How can a small protein grip a surface where exposed β-strands and greasy side chains lie among acidic and basic groups? A binder has to reconcile backbone hydrogen bonding, nonpolar packing and charge within the same patch. The target here is an MPN domain-containing protein from Coprobacillus cateniformis, and the binder is an 86-residue minibinder.

Target sequence: MNKLDRIKEFLINDIHLSKEAEEVVLLIGLDTQLNMTGFFEVSRGSIEESLCVPRDVFKRLLLANASAFVIAHNHPSENPEPSLEDINNARALREASEIMGIKMVDYLIAAGDNIISFKKENIF

Starting binder sequence: RRLDLTYADLVRRDAEGGELEALARRWPGLAARLDIAAEQLAGTDDTVRFAFFDGDDALRVTVDVAAQVVDASDSARRLSLPFERR

Predicted complex (target, then binder):
Amino acid sequence: MNKLDRIKEFLINDIHLSKEAEEVVLLIGLDTQLNMTGFFEVSRGSIEESLCVPRDVFKRLLLANASAFVIAHNHPSENPEPSLEDINNARALREASEIMGIKMVDYLIAAGDNIISFKKENIF
Amino acid sequence: RRLDLTYADLVRRDAEGGELEALARRWPGLAARLDIAAEQLAGTDDTVRFAFFDGDDALRVTVDVAAQVVDASDSARRLSLPFERR
């Protein structure tokens, strides 16, 4: 099982991200070997934190000594289609990550039993 | 409304043994992340979770504003600290 598959398993089987009744944004910090160093809920519900601004992301990653990261959130509707806002947020974080030198590995959406990978879907 | 949820506030509530301070020594990011959680949750009744990982050990923390409690545990310690709203 590759490292990304382990992260997906963690999100589904430990965190139960697909079962959240409201939209929750998660940040997973990774070391240079893509082992998890930390996990953080960045926002929940319709709070402004759904903007997922780079300052809030990177301050958490530094606390976890992360070299890389994954963002994940769920769609309570179980609709896997990324919104335009989801795509714009992912691209903005990727740009910031290149400046910070902490690699954004992927952006994941959990919808029902499925996890959609922006990297796999060539969205960024 | 302000929450008495910063690391300093919670240390004062953990009067009996320094269990939170022991966790903070084991997990260097804990104090700062609790302060971030306090800012994040101000004015809400929300819950947030976070964790730090070190090999097979993990610190898992839940901050629950509605229940007014912080739960934290690793392989060695488990604590539950109440906090107040102002």

All structures and binding effects here come from computation, not measurement. Mutations are always in the binder, and each variant is built on and compared with the working design, the best one so far.

## Variant 1: D14N

Binder D14 lies in a loop and has no lasting contact with the target. Does D14N strengthen or weaken the complex?

Prediction: It strengthens it, and D14N enters the working design. N14 also stays clear of the target, so although a negative charge is gone, the contacts do not explain the gain.

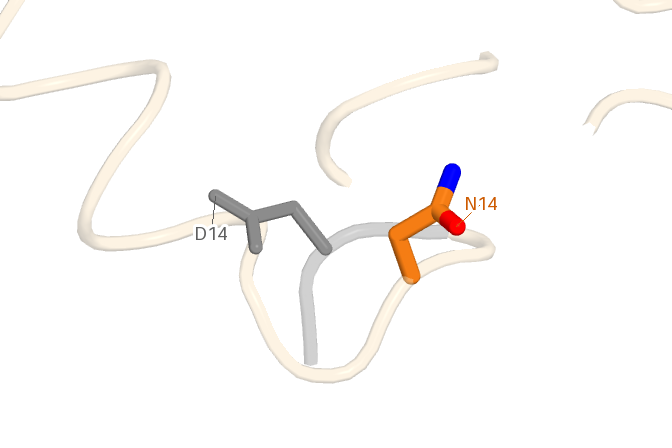
D14N, with the old side chain gray and the new one orange; target residues, blue in these close-ups, are too distant to be drawn here. These views use one predicted model apiece and draw its polar contacts as dashes; the description keeps to bonds found in a majority of the models.

## Variant 2: F53N+R60V

F53, in the binder's first strand, packs against target F10, M36, T37, G38 and F39 and pairs its backbone with T37. Binder R60, in the second strand, forms a salt bridge with target D14. How does F53N+R60V affect the bound state?

Prediction: It is greatly destabilised, and no reliable binding pose emerges. Asparagine is small and polar for that greasy patch, and valine cannot form a salt bridge. Either loss could be responsible.

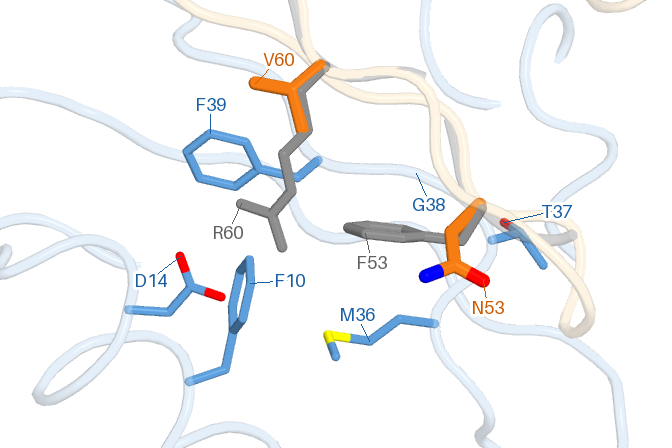
F53N+R60V laid onto the earlier pose, with target F10, D14 and M36 to F39.

## Variant 3: F52Y

Binder F52, also in the first strand, rests against target F40, L63 and A64. Is a colleague right to think that the F52Y variant binds more poorly than the working design?

Prediction: Yes, it binds more poorly. Y52 keeps target F40 and A64 but loses L63, and binder R49 loses its hydrogen bond to the backbone of target I15. The added hydroxyl may fit badly in this nonpolar spot.

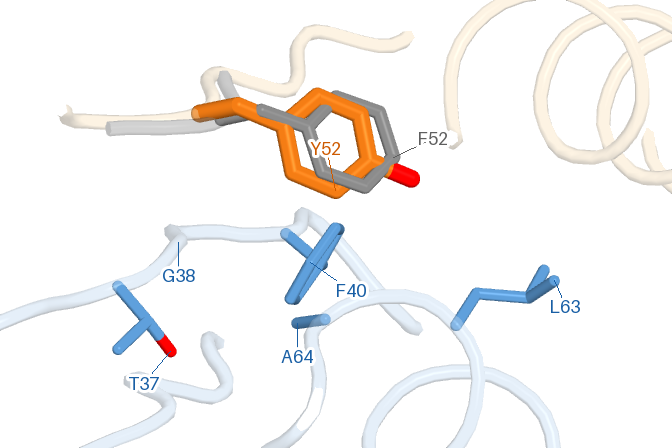
F52Y near target F40, L63 and A64.

## Variant 4: R49Y

R49, in the binder's first strand, forms salt bridges with target E20 and E41, packs and pairs backbones with E41, and hydrogen-bonds to the I15 backbone. It also lies near the like charge of target R44. What does R49Y do to binding?

Prediction: It weakens binding severely, leaving no dependable model of the complex. Tyrosine offers the glutamates no positive charge, which probably outweighs any relief from repulsion by target R44.

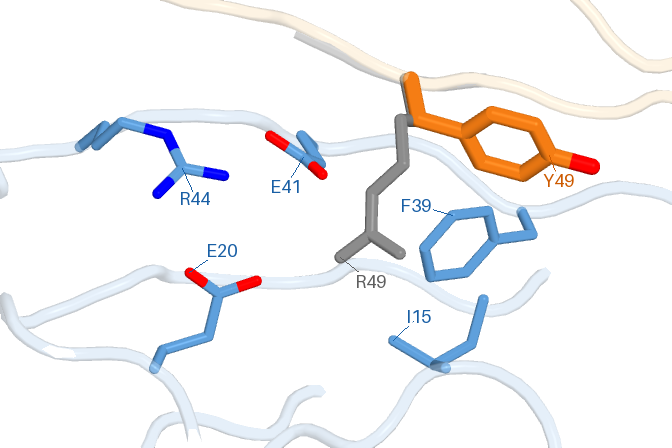
R49Y laid onto the earlier pose, near target E20, E41 and R44.

## Variant 5: F52L+S80T

Binder F52 contacts target F40, L63 and A64, while S80, in the binder's fourth strand, has no regular partner. Is F52L+S80T an improvement on the working design?

Prediction: Yes, a large one, and both mutations are carried forward. L52 only grazes target T37 and G38, and T80 makes no lasting contact. The binder's third helix shifts its contacts: I36 trades target K59 for F40, R60 and L63, A32 leaves L63, and R33 is no longer near the like charge of target R60. A smaller residue at 52 may let this helix settle better, though neither mutation is tested alone.

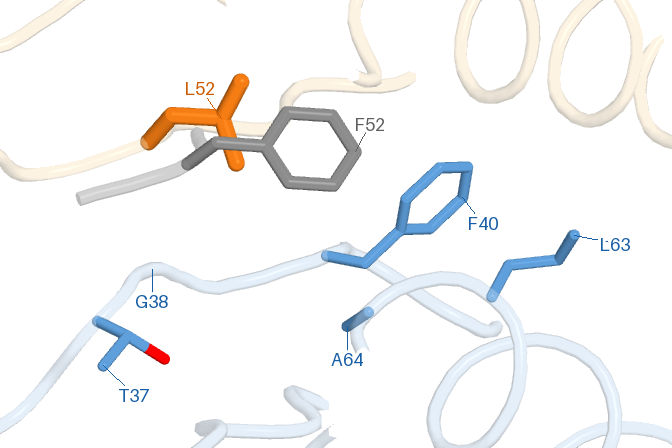
F52L among target T37, G38, F40, L63 and A64.

## Variant 6: R49E+L52P

Binder R49 bridges target E20 and E41, and binder L52 brushes target T37 and G38. Does R49E+L52P strengthen or weaken the complex?

Prediction: It weakens it greatly, and the binder finds no convincing placement. Glutamate would face like charges, while proline lacks a backbone NH and tends to distort strands. Both may contribute.

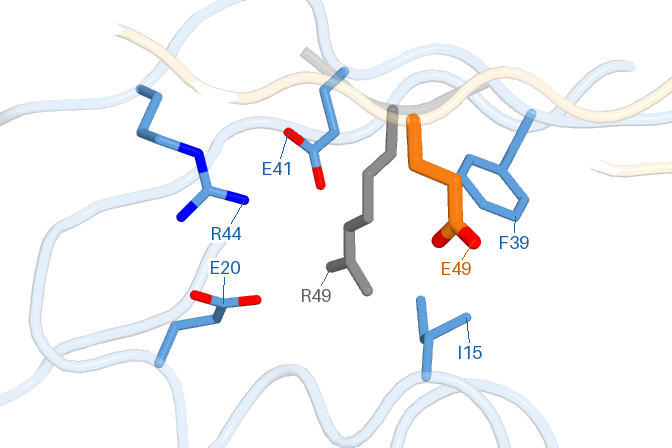
R49E laid onto the earlier pose, near target E20, E41 and R44.

## Variant 7: T47Y+L52P

In the binder's first strand, the T47 backbone hydrogen-bonds to target R44, and L52 lightly touches target T37 and G38. What is the impact of T47Y+L52P on the bound state?

Prediction: It is strongly destabilised, with no trustworthy pose. Proline is a plausible cause, since it sits between binder A51 and F53, which both pair backbones with the target. The bulky tyrosine cannot be ruled out.

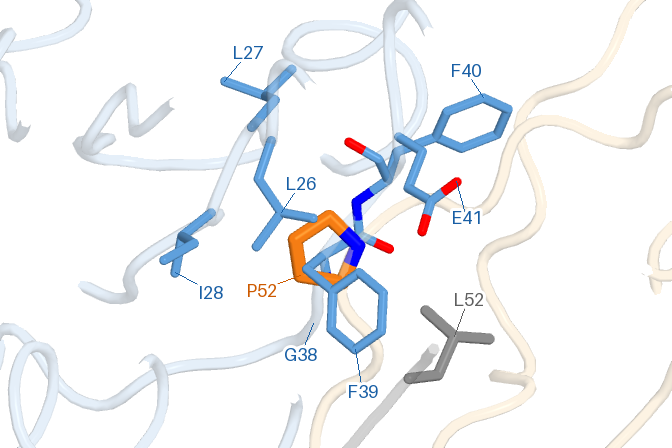
L52P laid onto the earlier pose, near target G38 to E41.

## Variant 8: E39D+R49M

E39, in the binder's third helix, forms a salt bridge with target K59, and binder R49 does so with target E20 and E41. Is it true that the E39D+R49M variant binds more poorly than the working design?

Prediction: Yes, far more poorly, and its position on the target is uncertain. Methionine is long but uncharged, and the shorter aspartate may fall short of target K59. Their effects cannot be separated.

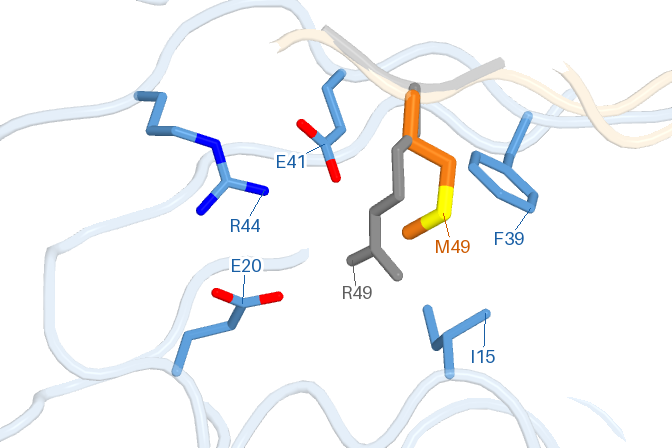
R49M laid onto the earlier pose, near target E20, E41 and R44.

## Variant 9: Q40M+A51V

Q40, in the binder's third helix, hydrogen-bonds to target R60 and the backbone of E41 and V42. Binder A51 packs and pairs backbones with target F39. What does Q40M+A51V do to binding?

Prediction: It weakens binding sharply, and no clear docking arrangement remains. Methionine cannot reproduce the amide's hydrogen bonds, and branched valine may crowd the paired strands. Either could account for the loss.

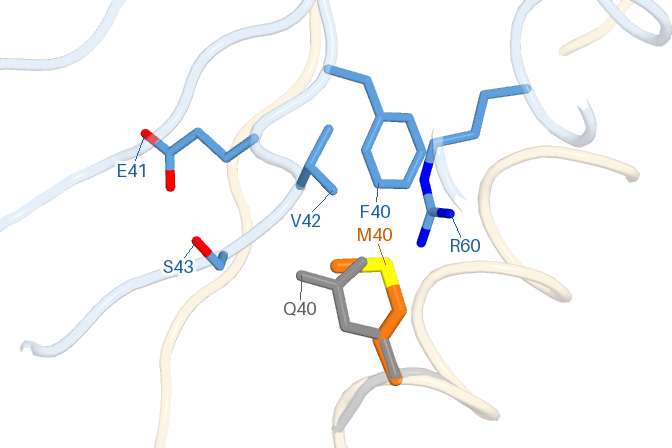
Q40M laid onto the earlier pose, near target E41, V42 and R60.

## Variant 10: V48T+V65A

V48, in the binder's first strand, packs against target F40, while binder V65 sits in a loop without steady target contact. Does V48T+V65A improve on the working design?

Prediction: Yes, and both mutations are kept. T48 hydrogen-bonds to the backbone of target E41, and A65 remains out of contact. Binder A32 regains target L63, while binder R49 loses some contact with E41 but retains its salt bridges and backbone pairing. Threonine adds a hydroxyl to a valine-like shape, a plausible benefit, although V65A may share the credit.

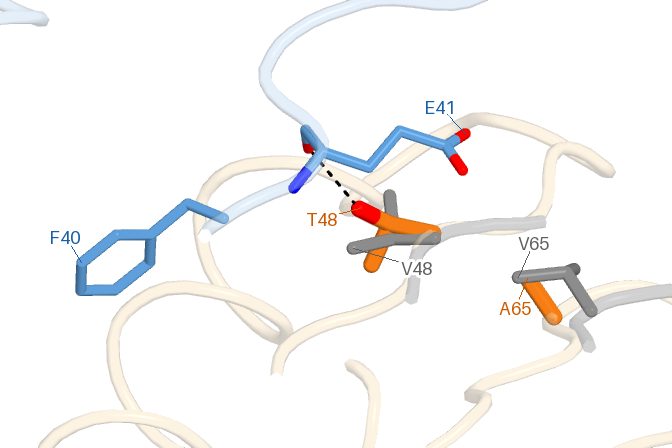
V48T+V65A, with target F40 and E41.

## Variant 11: F53M

Binder F53 covers target F10 and M36 to F39, pairing backbones with T37. Does F53M strengthen or weaken the complex?

Prediction: It does neither, and the working design keeps F53. M53 reproduces the same contacts, and binder R33 gains packing against target A64. A large nonpolar side chain appears to suffice here, even without a ring.

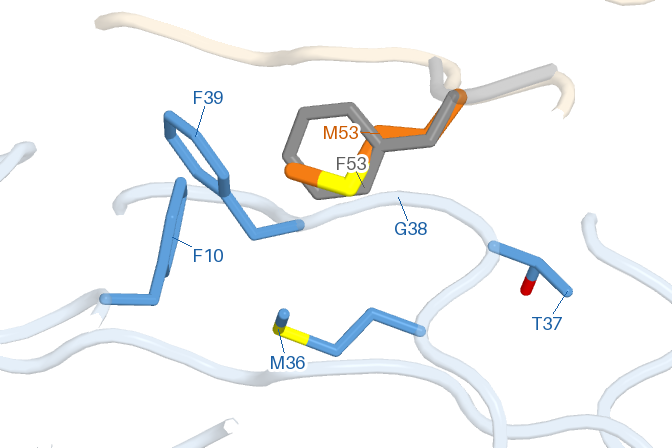
F53M against target F10 and M36 to F39.

## Variant 12: A32F+R49F

A32, in the binder's third helix, touches target L63, and binder R49 pairs with target E20 and E41. How would you characterise the effect of A32F+R49F on the bound state?

Prediction: It is heavily destabilised, and the complex cannot be modelled with confidence. Phenylalanine at 49, like tyrosine, cannot supply the salt bridges. A ring at 32 may also crowd target L63.

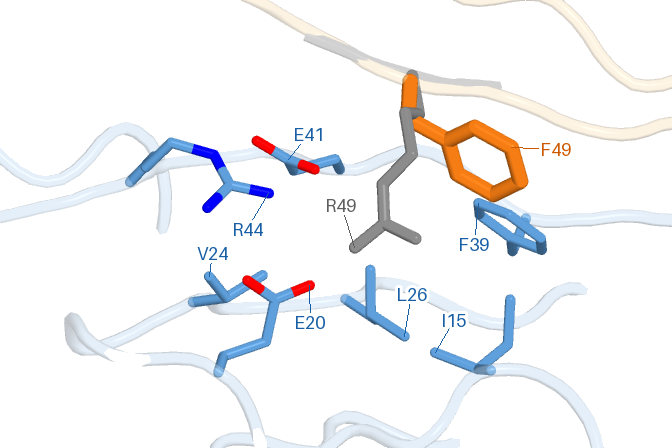
R49F laid onto the earlier pose, near target E20, E41 and R44.

## Variant 13: R49K+R60K

Binder R49 forms salt bridges with target E20 and E41, and binder R60 with target D14. A colleague expects R49K+R60K to bind more poorly than the working design. Is that so?

Prediction: Yes, binding is weaker. K49 packs and pairs backbones with target E41 and stays near target R44, but its salt bridges are gone. K60 has no persistent contact. Charge alone seems insufficient at one or both positions, perhaps because lysine lacks arginine's reach and broad hydrogen-bonding head.

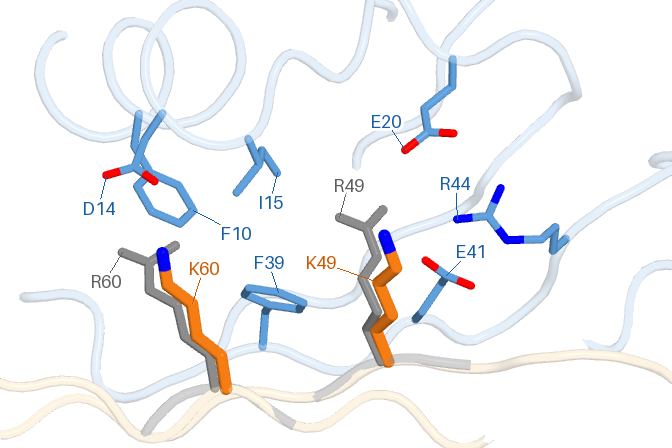
R49K+R60K near target D14, E20 and E41.

## Variant 14: R33F+F53K

R33, in the binder's third helix, leans on target F40, and binder F53 covers target F10 and M36 to F39. What does R33F+F53K do to binding?

Prediction: It weakens binding greatly. F33 packs against target F40, R60, L63 and A64, and binder L52 reaches F40, though binder I36 loses L63. K53 keeps only its packing and backbone pairing with target T37. Uncovering the greasy patch probably costs more than the new packing returns, but F33 is not tested alone.

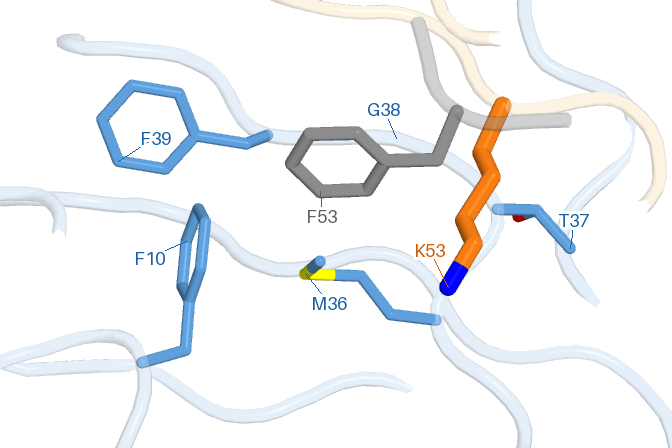
F53K near target F10 and M36 to F39.

## Variant 15: I36Y+L52H

I36, in the binder's third helix, packs against target K59, R60 and L63, while binder L52 skims target T37 and G38. Is I36Y+L52H an improvement on the working design?

Prediction: No, it is a large step backward. Y36 hydrogen-bonds to target D56 and keeps K59 and R60 but loses L63; H52 makes the same faint contacts as leucine. Binder A32 also leaves target L63, and binder E39 loses its salt bridge to target K59. The tyrosine may displace the helix, or histidine may be too polar at 52.

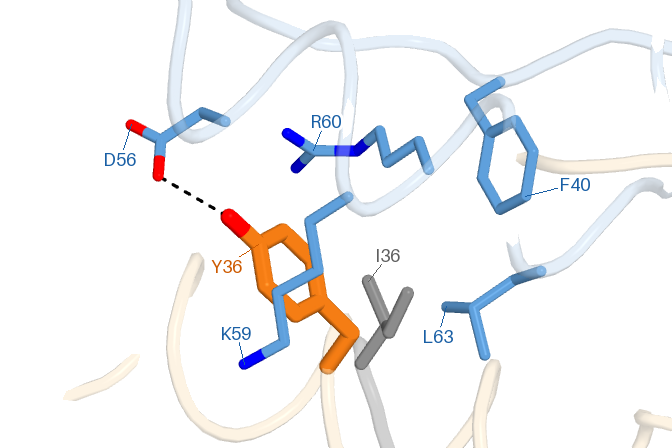
I36Y near target D56, K59, R60 and L63.

## Variant 16: R60W

Binder R60 forms a salt bridge with target D14. Does R60W strengthen or weaken the complex?

Prediction: It weakens it greatly. W60 packs against target F10, I15 and F39, and binder R49 gains packing with target I15, F39 and E41, but the bridge to target D14 is lost. The added nonpolar contact apparently cannot replace that charge pair.

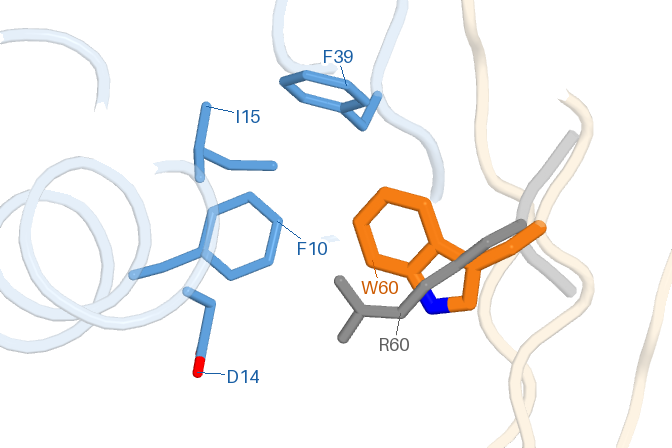
R60W among target F10, D14, I15 and F39.

## Variant 17: R33E+T47D

Binder R33 rests on target F40, and binder T47 now makes only glancing contact with target E41 and R44. How does R33E+T47D affect the bound state?

Prediction: It is destabilised. E33 keeps target F40 and adds a salt bridge to target R60, while D47 remains peripheral. Binder R49 gains packing with target F39 and E41, and binder L52 with F40, but binder I36 loses target L63. That loss, or the new acid near target E41, may matter; the contacts give no clear explanation.

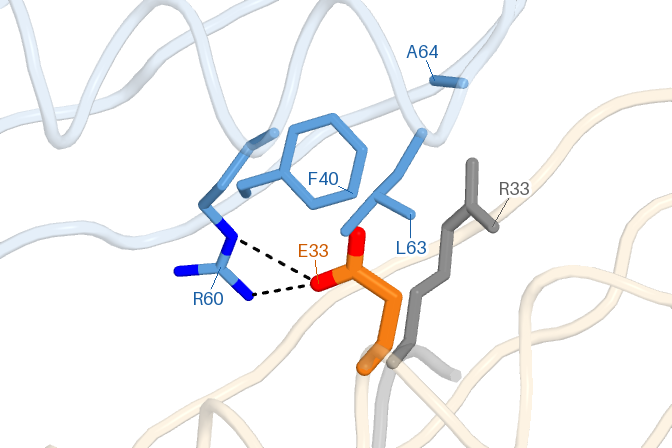
R33E near target F40, R60, L63 and A64.

## Variant 18: R49E

Binder R49 bridges target E20 and E41 and lies near target R44. Is a colleague correct that R49E alone binds more poorly than the working design?

Prediction: Yes, much more poorly. E49 still pairs backbones with target E41 and packs against target F39, but the salt bridges disappear. Despite target R44 nearby, the two glutamates seem to set the charge preference here.

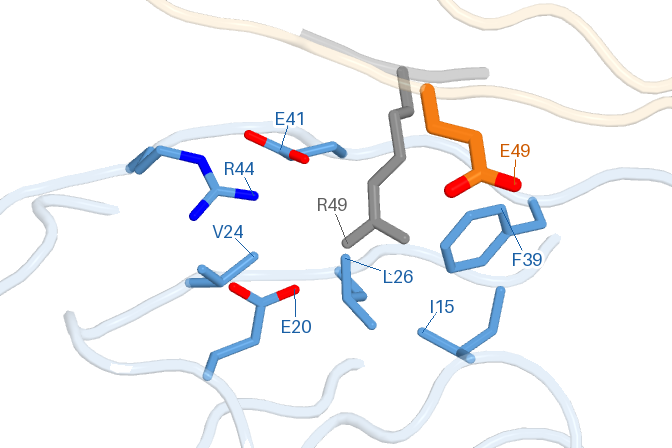
R49E near target E20, F39, E41 and R44.

## Variant 19: F53R

Binder F53 lies across target F10 and M36 to F39. What does F53R do to binding?

Prediction: It weakens binding drastically, and no credible pose is found. Arginine is large, but its charged tip probably suits this nonpolar patch poorly, consistent with the variants carrying lysine or asparagine here.

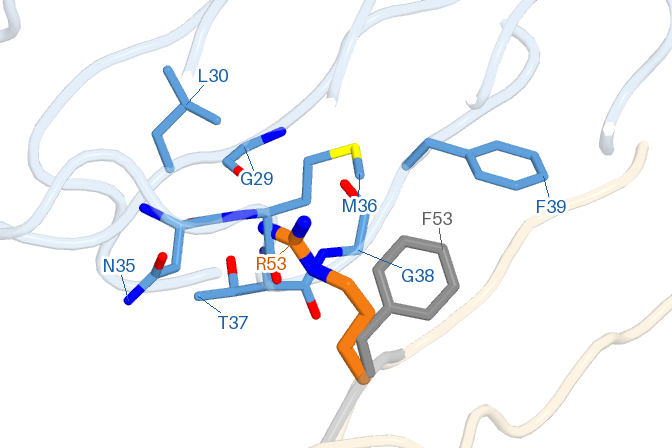
F53R laid onto the earlier pose, near target M36 to F39.

## The resulting design

The best design is variant 10, carrying D14N+V48T+F52L+V65A+S80T. It is predicted to bind far better than the starting binder, and its interface is modelled with confidence.

Final binder sequence: RRLDLTYADLVRRNAEGGELEALARRWPGLAARLDIAAEQLAGTDDTTRFALFDGDDALRVTVDAAAQVVDASDSARRLTLPFERR

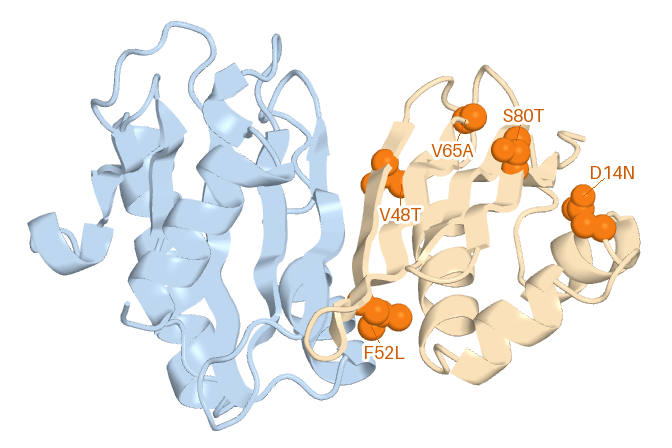
The final complex, with the target pale blue, the binder pale orange and side chains that differ from the start as orange spheres.

## What this target wants

The predictions favor a binder strand paired along the target's backbone, with binder R49, A51 and F53 meeting target E41, F39 and T37. Position 53 needs a large nonpolar side chain, phenylalanine or methionine, over target F10 and M36 to F39. Arginine is favored at binder 49, facing target E20 and E41, and at binder 60, facing target D14. Leucine at 52 and threonine at 48 are also favored, though each arrives with a second mutation.

The binder's third helix completes the modelled interface: A32 and I36 pack against target L63, R33 joins the strand's F50 against target F40, E39 pairs with target K59, and Q40 hydrogen-bonds to the backbone of target E41 and V42. Evidence on these helix positions comes only from paired mutations, so their requirements are less certain.

The predictions argue against polar or charged residues at binder 53, replacing the arginine at 49 or 60, and tyrosine or, less certainly, proline at 52. Extra packing or a new salt bridge does not guarantee better predicted binding, especially when an existing contact is lost along the way.